A nanobody against a putative polyhydroxyalkanoic acid system protein

An aspartate sits on a beta strand of the target, in a site it shares with glutamates, arginines, adjacent glycines and a few hydrophobic side chains. The target is a putative polyhydroxyalkanoic acid system protein (PHA_gran_rgn) from Hyphomicrobiales, possibly a single domain of it, and the binder is a nanobody of 119 residues. All structures and effects on binding here are computed, so they are presumably reasonable guesses, but none has been measured.

Target sequence: MSKPIIIVIPHQLGRAEAGRRLKSGLAGIETTLRDKLPILEQTWTEDHLEFRIRLFGYATGGSIDVEDDAVRLLVQLPWPLAVLASKATALIQKQGRTMLEKK

Starting nanobody: QVQLQESGGGLVQAGGSLRLSCAASGITISGYRLAWYRQTPGKQRERIAIIYNDGATSYVDSVKGRFTISRDDAKNTMYLQMNSLIPEDTAVYYCNLLVALPRGLEHFWGRGTQVTVSS

Computed backbone of the complex, before any changes:
Amino acid sequence: MSKPIIIVIPHQLGRAEAGRRLKSGLAGIETTLRDKLPILEQTWTEDHLEFRIRLFGYATGGSIDVEDDAVRLLVQLPWPLAVLASKATALIQKQGRTMLEKK
Amino acid sequence: QVQLQESGGGLVQAGGSLRLSCAASGITISGYRLAWYRQTPGKQRERIAIIYNDGATSYVDSVKGRFTISRDDAKNTMYLQMNSLIPEDTAVYYCNLLVALPRGLEHFWGRGTQVTVSS
């Protein structure tokens, strides 16, 4: 079983605002990238999101924990896509920093 | 077969301490997020503490400063040190392991251990 990718995105927004921005940003991503990154399921419980997505034809899952000073993302990449882990991590961190930037 | 087993619960007077353990088998906990939950009768389970694979922790406000979650990956075990206990801490405590599988997320739960705090 492959290790999940774990991504930490620091922020200075506090848990509530970070959560609000994350929910809004994910809705925008789903609208823009629906055909390329379908979200199969998502379930929010307070500051915890569990999701399933289709990524390059593979179904996979992950979670997001929203903390006061960071958002913590866990994603399992299927074996064929594990070779892209570093690129995926970098892209997610860049987009996450932009989404959670104060200003 | 993934199994989690809590231990260390019991009866304790207010102001006292307990240390809970969660032993895992069927999976190596290294690299996974772990959590403690608690539940009183008739209510939903509440996540009270998280420990991430990098050692970072998070707590709900009601236990901050009193409870400490820790992990010993070599022993495949997670702990919850509970200090300055109050009657409101009375609950069944569950350990939780969250695993991202190709088919989706899966939570693994222990059977729970009762903690009773008397005044």

Numbering runs sequentially along each chain and follows no antibody scheme. In the starting model, binder R33 in CDR1 and R47 in the framework form salt bridges with that aspartate, target D65. CDR2 meets target I6, D65, E67 and R72, while CDR3 lies across target E50, G62, S63 and Q76. Each variant is built on the best design so far, called the reference, and compared with it. The starting nanobody is the first reference.

R33F+R103Y makes the modelled interaction much weaker. In the reference, binder R33 pairs with target D65, and R103 in CDR3 has a backbone hydrogen bond to target R52. Trading positive charges for aromatic rings may suit this acidic site poorly, but the variant cannot be placed reliably, so its own contacts are unknown.

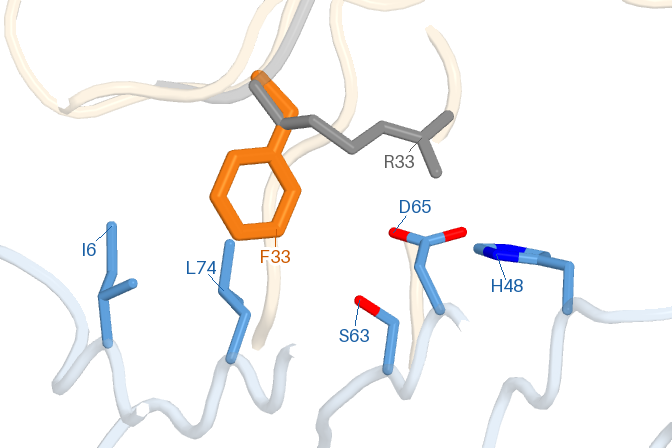
R33F laid onto the reference pose, with the old side chain gray, the new one orange and target residues, including H48, D65 and L74, blue. Each close-up shows one of several predicted models, with close polar atoms joined by dashes; some don't hold up in repeat predictions, and the text doesn't count them.

Y52D+L105S is expected to be a weaker binder. Binder Y52 in CDR2 rests against target D65 and R72 and hydrogen bonds to E67, while L105 in CDR3 covers target E50, G62 and S63. No dependable binding mode emerges. Both edits remove packing surface, and the new aspartate could be repelled by the target's carboxylates.

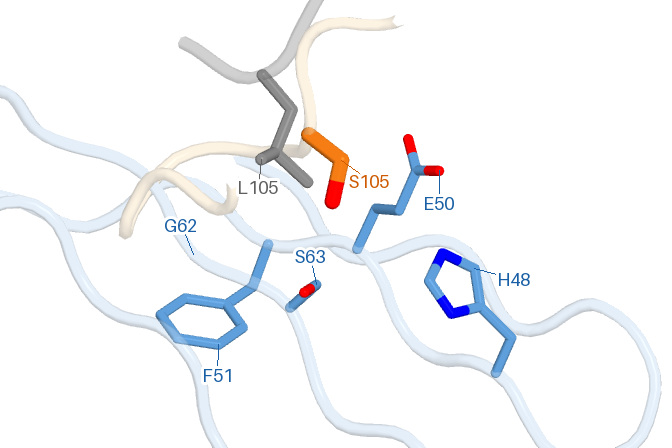
L105S laid onto the reference pose, near target E50, G62 and S63.

With Y32V+A56T, the predicted interaction weakens sharply. Binder Y32 in CDR1 only grazes target M1 and P4, and A56 in CDR2 just reaches target R72. The variant's placement is uncertain, and such light contacts do not explain so large a loss.

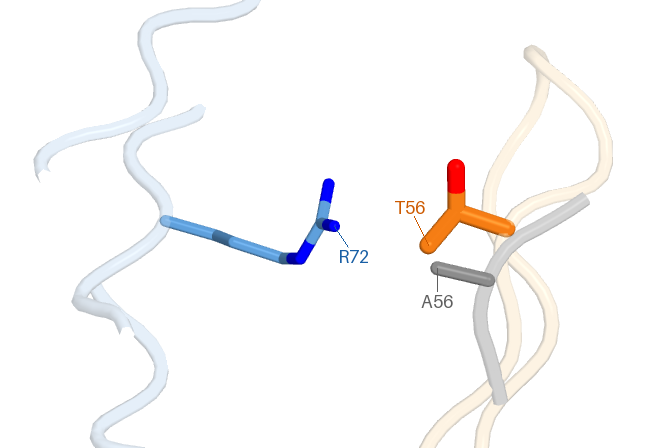
A56T beside target R72.

Y52T+L101Y gives a much weaker modelled interaction. Threonine is probably too short to span target D65, E67 and R72 as the tyrosine does. Binder L101 in CDR3 only brushes target M1, T60, G61 and Q76, and without a trustworthy complex there is no telling what a ring does there.

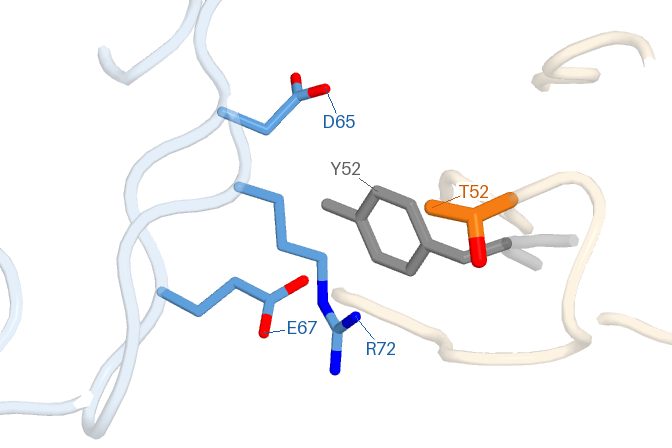
Y52T with target D65, E67 and R72.

For Y32I+R33H, the prediction is a weaker binder. Binder Y32 is peripheral, whereas R33 reaches target D65. Histidine is shorter than arginine and mostly uncharged, so it probably cannot keep the salt bridge. The new contacts are unresolved, however, and the loss of the tyrosine may contribute too.

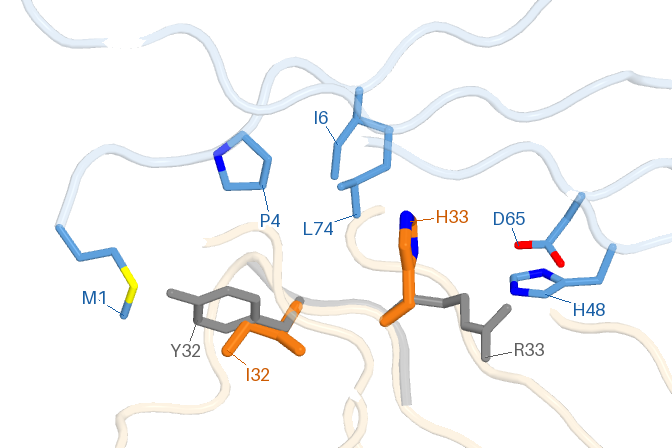
Y32I+R33H laid onto the reference pose, near target M1, P4 and D65.

A100I+L105F weakens the modelled interaction. In the reference CDR3, A100 touches target Q76 and L105 lies over target E50, G62 and S63. Both edits add hydrophobic bulk, and the variant finds no clear orientation. One of the larger side chains may not fit, though this pair alone cannot say which.

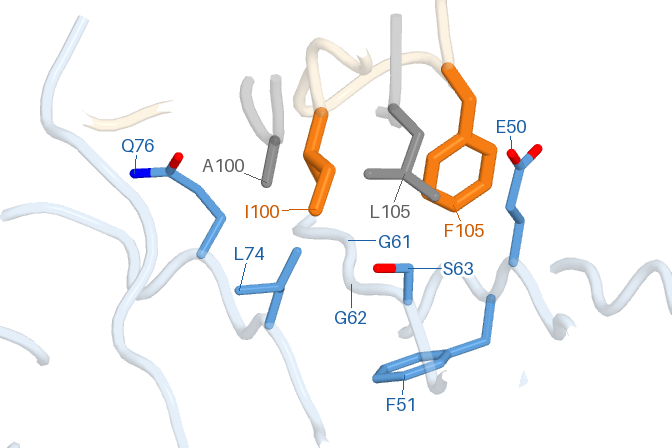
A100I+L105F among target E50, G62, S63, L74 and Q76.

N53S+L101H also comes out as a weaker predicted binder. Binder N53 in CDR2 leans on target I6, a contact that the shorter serine might lose, while histidine puts a polar ring in place of the loosely engaged L101. The complex is too uncertain to confirm either effect.

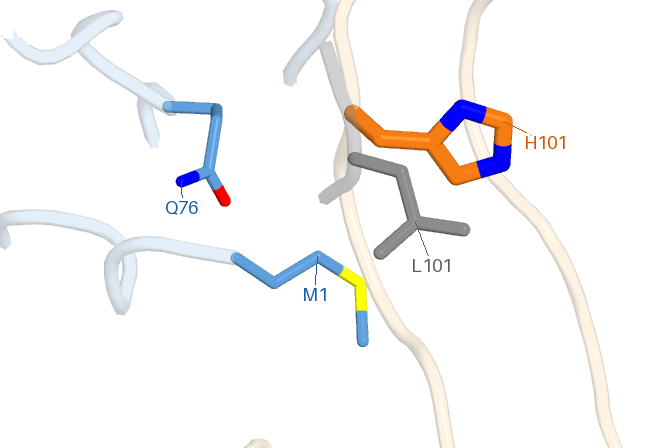
L101H near target M1 and Q76.

With N53L+L101P, the modelled interaction gets weaker. Leucine would seem a reasonable partner for target I6, but no reliable arrangement shows them meeting. Proline removes a backbone NH and restricts the shape of CDR3, which could outweigh any such gain.

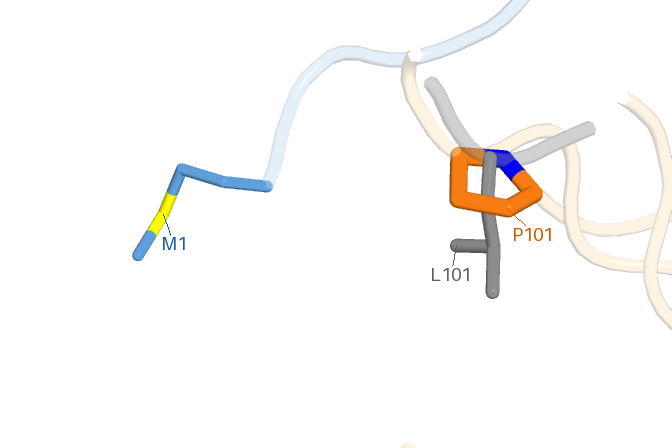
L101P near target M1.

Y52R+D54E is expected to bind much more weakly. Binder D54 forms a salt bridge with target R72, which Y52 also lies against. An arginine might pair with target D65 or E67, but it gives up the ring and brings positive charge close to target R72. That reading is tentative, as the variant has no well-defined position.

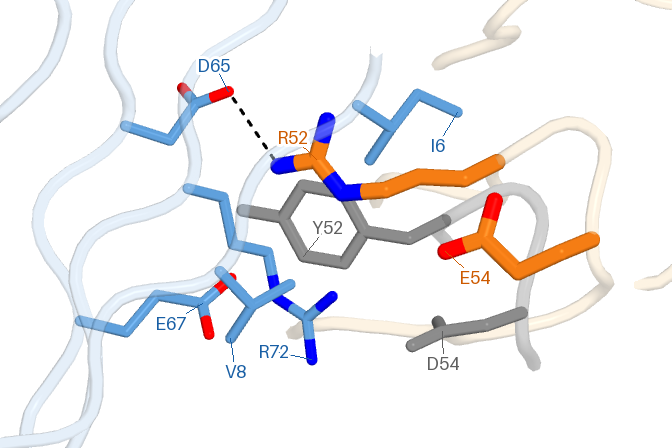
Y52R+D54E with target D65, E67 and R72.

With A100I+L105V, the modelled interaction gets stronger, and this variant becomes the reference. Where alanine met only target Q76, binder I100 also reaches G61, G62 and L74. Glycines leave a strand's surface open, which plausibly suits a branched hydrophobic side chain. Binder V105 keeps target E50 and G62 but lets go of S63. Elsewhere, binder Y52 and S58 gain hydrogen bonds to target D65 and R15 respectively, and binder K64 pairs with target D68. Since A100I+L105F differs only at binder position 105, valine is favored over phenylalanine there, perhaps because space beside I100 is limited.

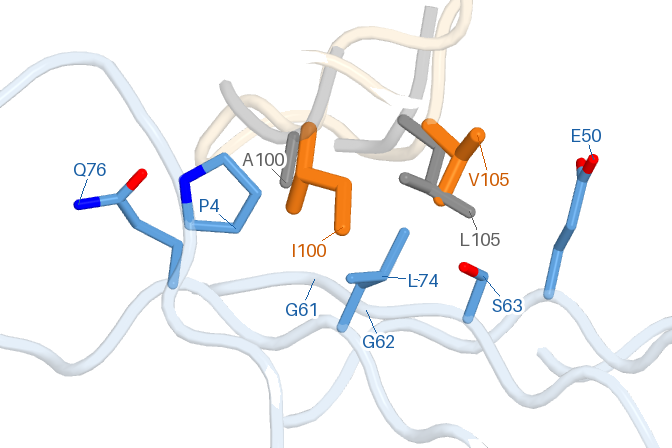
A100I+L105V among target E50, G61, G62, L74 and Q76.

L98Y+G104P produces a large drop in predicted binding. In CDR3, L98 sits at the edge of contact with target H48, E50 and S63, as G104 does with target R52. The variant cannot be positioned with confidence. Tyrosine may crowd the interface, or proline may forbid a turn that glycine allows.

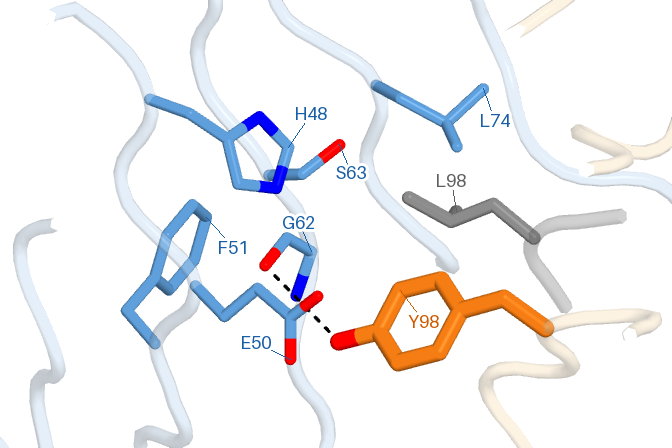
L98Y near target H48, E50 and S63.

R33K+L98S leaves the modelled interaction about the same and is not carried forward. Binder K33 keeps the salt bridge to target D65 and adds a hydrogen bond to S63, while binder S98 has no lasting contact. Binder R47 engages target H48 and binder L101 gains a backbone hydrogen bond with target G61, but the bond from binder R103 to target R52 goes. Gains and losses may simply cancel.

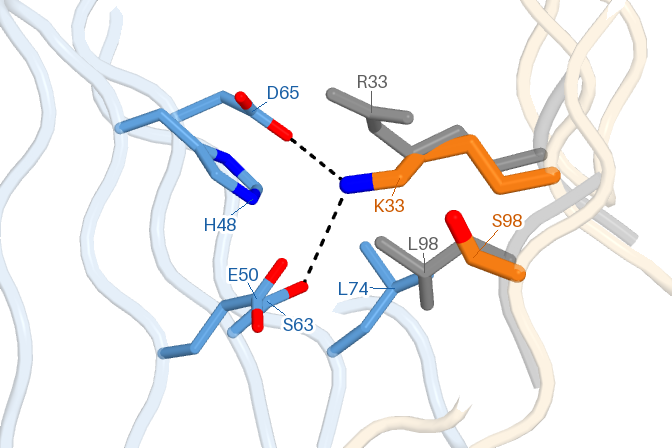
R33K+L98S with target H48, E50, S63 and D65.

Y52M+Y59M is predicted to be a far weaker binder. In this reference, binder Y52 hydrogen bonds to target D65 and E67, while Y59 in CDR2 merely skims target R15. Methionine offers neither the hydroxyl nor the flat ring, so position 52 is the likelier cause, although the variant's geometry is undetermined.

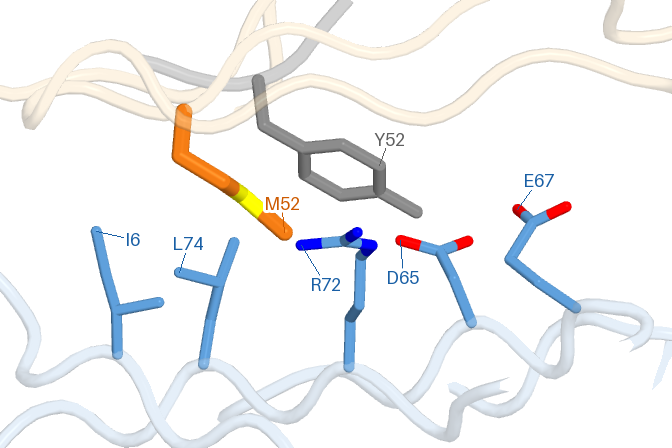
Y52M with target D65, E67 and R72.

L101T+P102T strengthens the modelled interaction, and both edits enter the reference. The old leucine and proline made only glancing contact around target T60. Now binder T101 forms a backbone-to-backbone hydrogen bond with target G61, and binder T102 rests on target T60. Threonine favors an extended backbone, so the pair may help CDR3 line up with the target strand. The bond itself does not require threonine, since leucine made it in R33K+L98S.

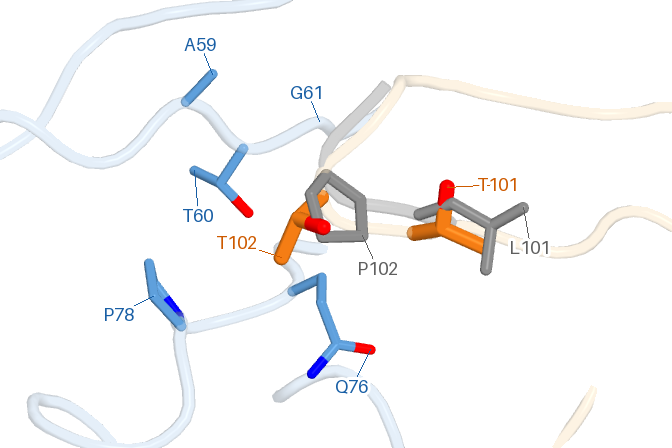
L101T+P102T beside target A59, T60, G61 and P78.

S30D+L98R is expected to be a stronger binder and takes over as the reference. Where leucine hardly engaged, binder R98 forms salt bridges with target E50 and D65 and a hydrogen bond to S63. A long, positive side chain between carboxylates is the likely source of the gain, since D30 in CDR1 loses the serine's backbone bond to target K3 and makes no steady replacement. Binder R33 gives up its bridge to target D65, binder I100 loses a contact with target P4, and binder R47 settles against target H48.

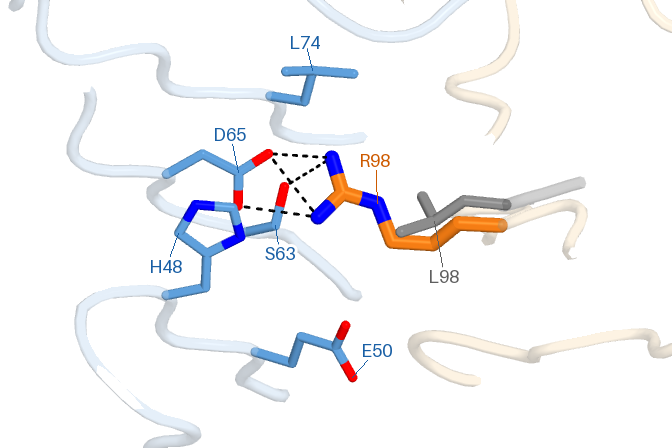
L98R with target E50, S63 and D65.

With D54E+T102F, the modelled interaction gets much weaker. Binder E54 retains the salt bridge to target R72. Binder T102 lay against target T60 and P78, whereas F102 leaves T60 for Q76, L77 and P78. The ring may draw the loop away from the strand, or the longer acid may strain CDR2, but the contacts do not clearly account for the size of the loss.

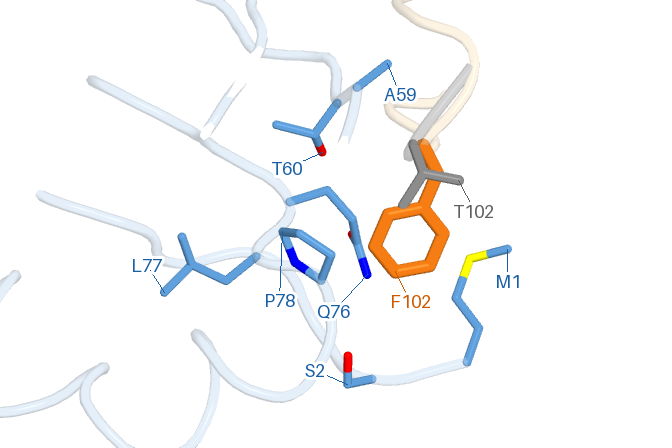
T102F among target T60, Q76, L77 and P78.

S58Q+R98Y greatly weakens predicted binding. Binder Y98 lies against target H48 and S63 and keeps the hydrogen bond to S63, but cannot form the salt bridges to E50 and D65. In CDR2, Q58 touches target E67 without serine's hydrogen bonds to R15 and E67, and binder Y52 loses its packing against E67. Binder R33 regains target D65 and binder I100 regains target P4, apparently too little to offset the lost polar contacts.

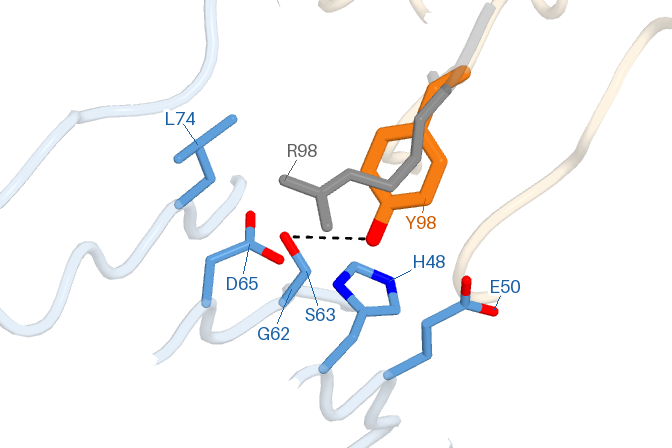
R98Y with target H48, E50, S63 and D65.

T102P+H107R is expected to be a much weaker binder. The restored proline exchanges packing against target T60 and P78 for a backbone hydrogen bond to target R52. In CDR3, H107 both rested on and hydrogen bonded to target E50. Its replacement forms a salt bridge there and a hydrogen bond to target H48, while binder R47 loses its packing against H48. The new charge pair seems not to repay the lost packing, though the edits cannot be separated.

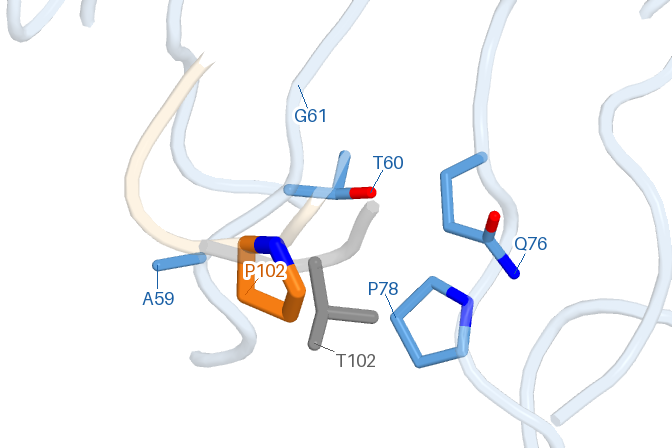
T102P near target T60, G61 and P78.

After R33N+I50G, the modelled interaction is far weaker. Binder R33 by now only grazes target H48 and D65, and N33 just reaches target L74. In CDR2, I50 lightly touches target H48 and E67, whereas glycine makes no persistent contact. Binder I100 picks up target Q76. These small changes do not explain the result, and the old side chains may instead support their neighbours within the nanobody.

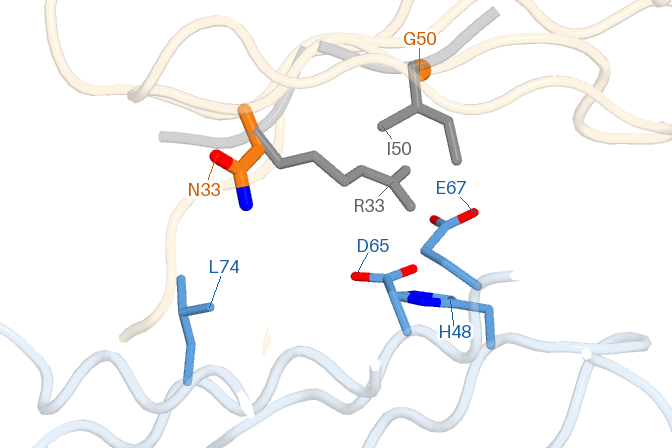
R33N+I50G with target H48, D65, E67 and L74.

The best design overall is therefore the starting nanobody with S30D+L98R+A100I+L101T+P102T+L105V. It is expected to be a much stronger binder than the start, and its interface is predicted with moderate confidence.

Final nanobody: QVQLQESGGGLVQAGGSLRLSCAASGITIDGYRLAWYRQTPGKQRERIAIIYNDGATSYVDSVKGRFTISRDDAKNTMYLQMNSLIPEDTAVYYCNLRVITTRGVEHFWGRGTQVTVSS

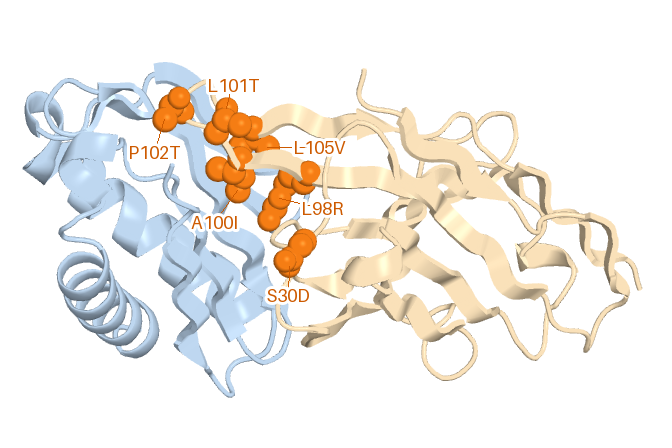
The whole final complex, with the target pale blue, the binder pale orange and the side chains that differ from the start as orange spheres.

Against this target, the predictions favor a CDR3 that combines a well-placed positive charge with compact packing. That means arginine at binder position 98 between target E50 and D65, isoleucine at 100 over target G61, G62 and L74, and valine at 105 and histidine at 107 against target E50. Threonines at binder positions 101 and 102 supply a backbone bond to target G61 and packing against T60 and P78. The edits arrived in pairs, so their individual shares are mostly inferred.

Outside CDR3, the predictions favor keeping the original contacts: binder Y52 with its ring and hydroxyl among target D65, E67 and R72, binder D54 opposite target R72, the small hydroxyl side chain of binder S58 between target R15 and E67, and framework R47 against target E46 and H48. They disfavor every variant that replaces binder Y52 or removes the positive charge at 33, as well as those that put aromatic rings at 98 or 101 to 103, phenylalanine at 105, or proline into CDR3. Even lightly contacting positions such as binder Y32 and I50 call for caution, since the variants that change them all have weaker modelled interactions.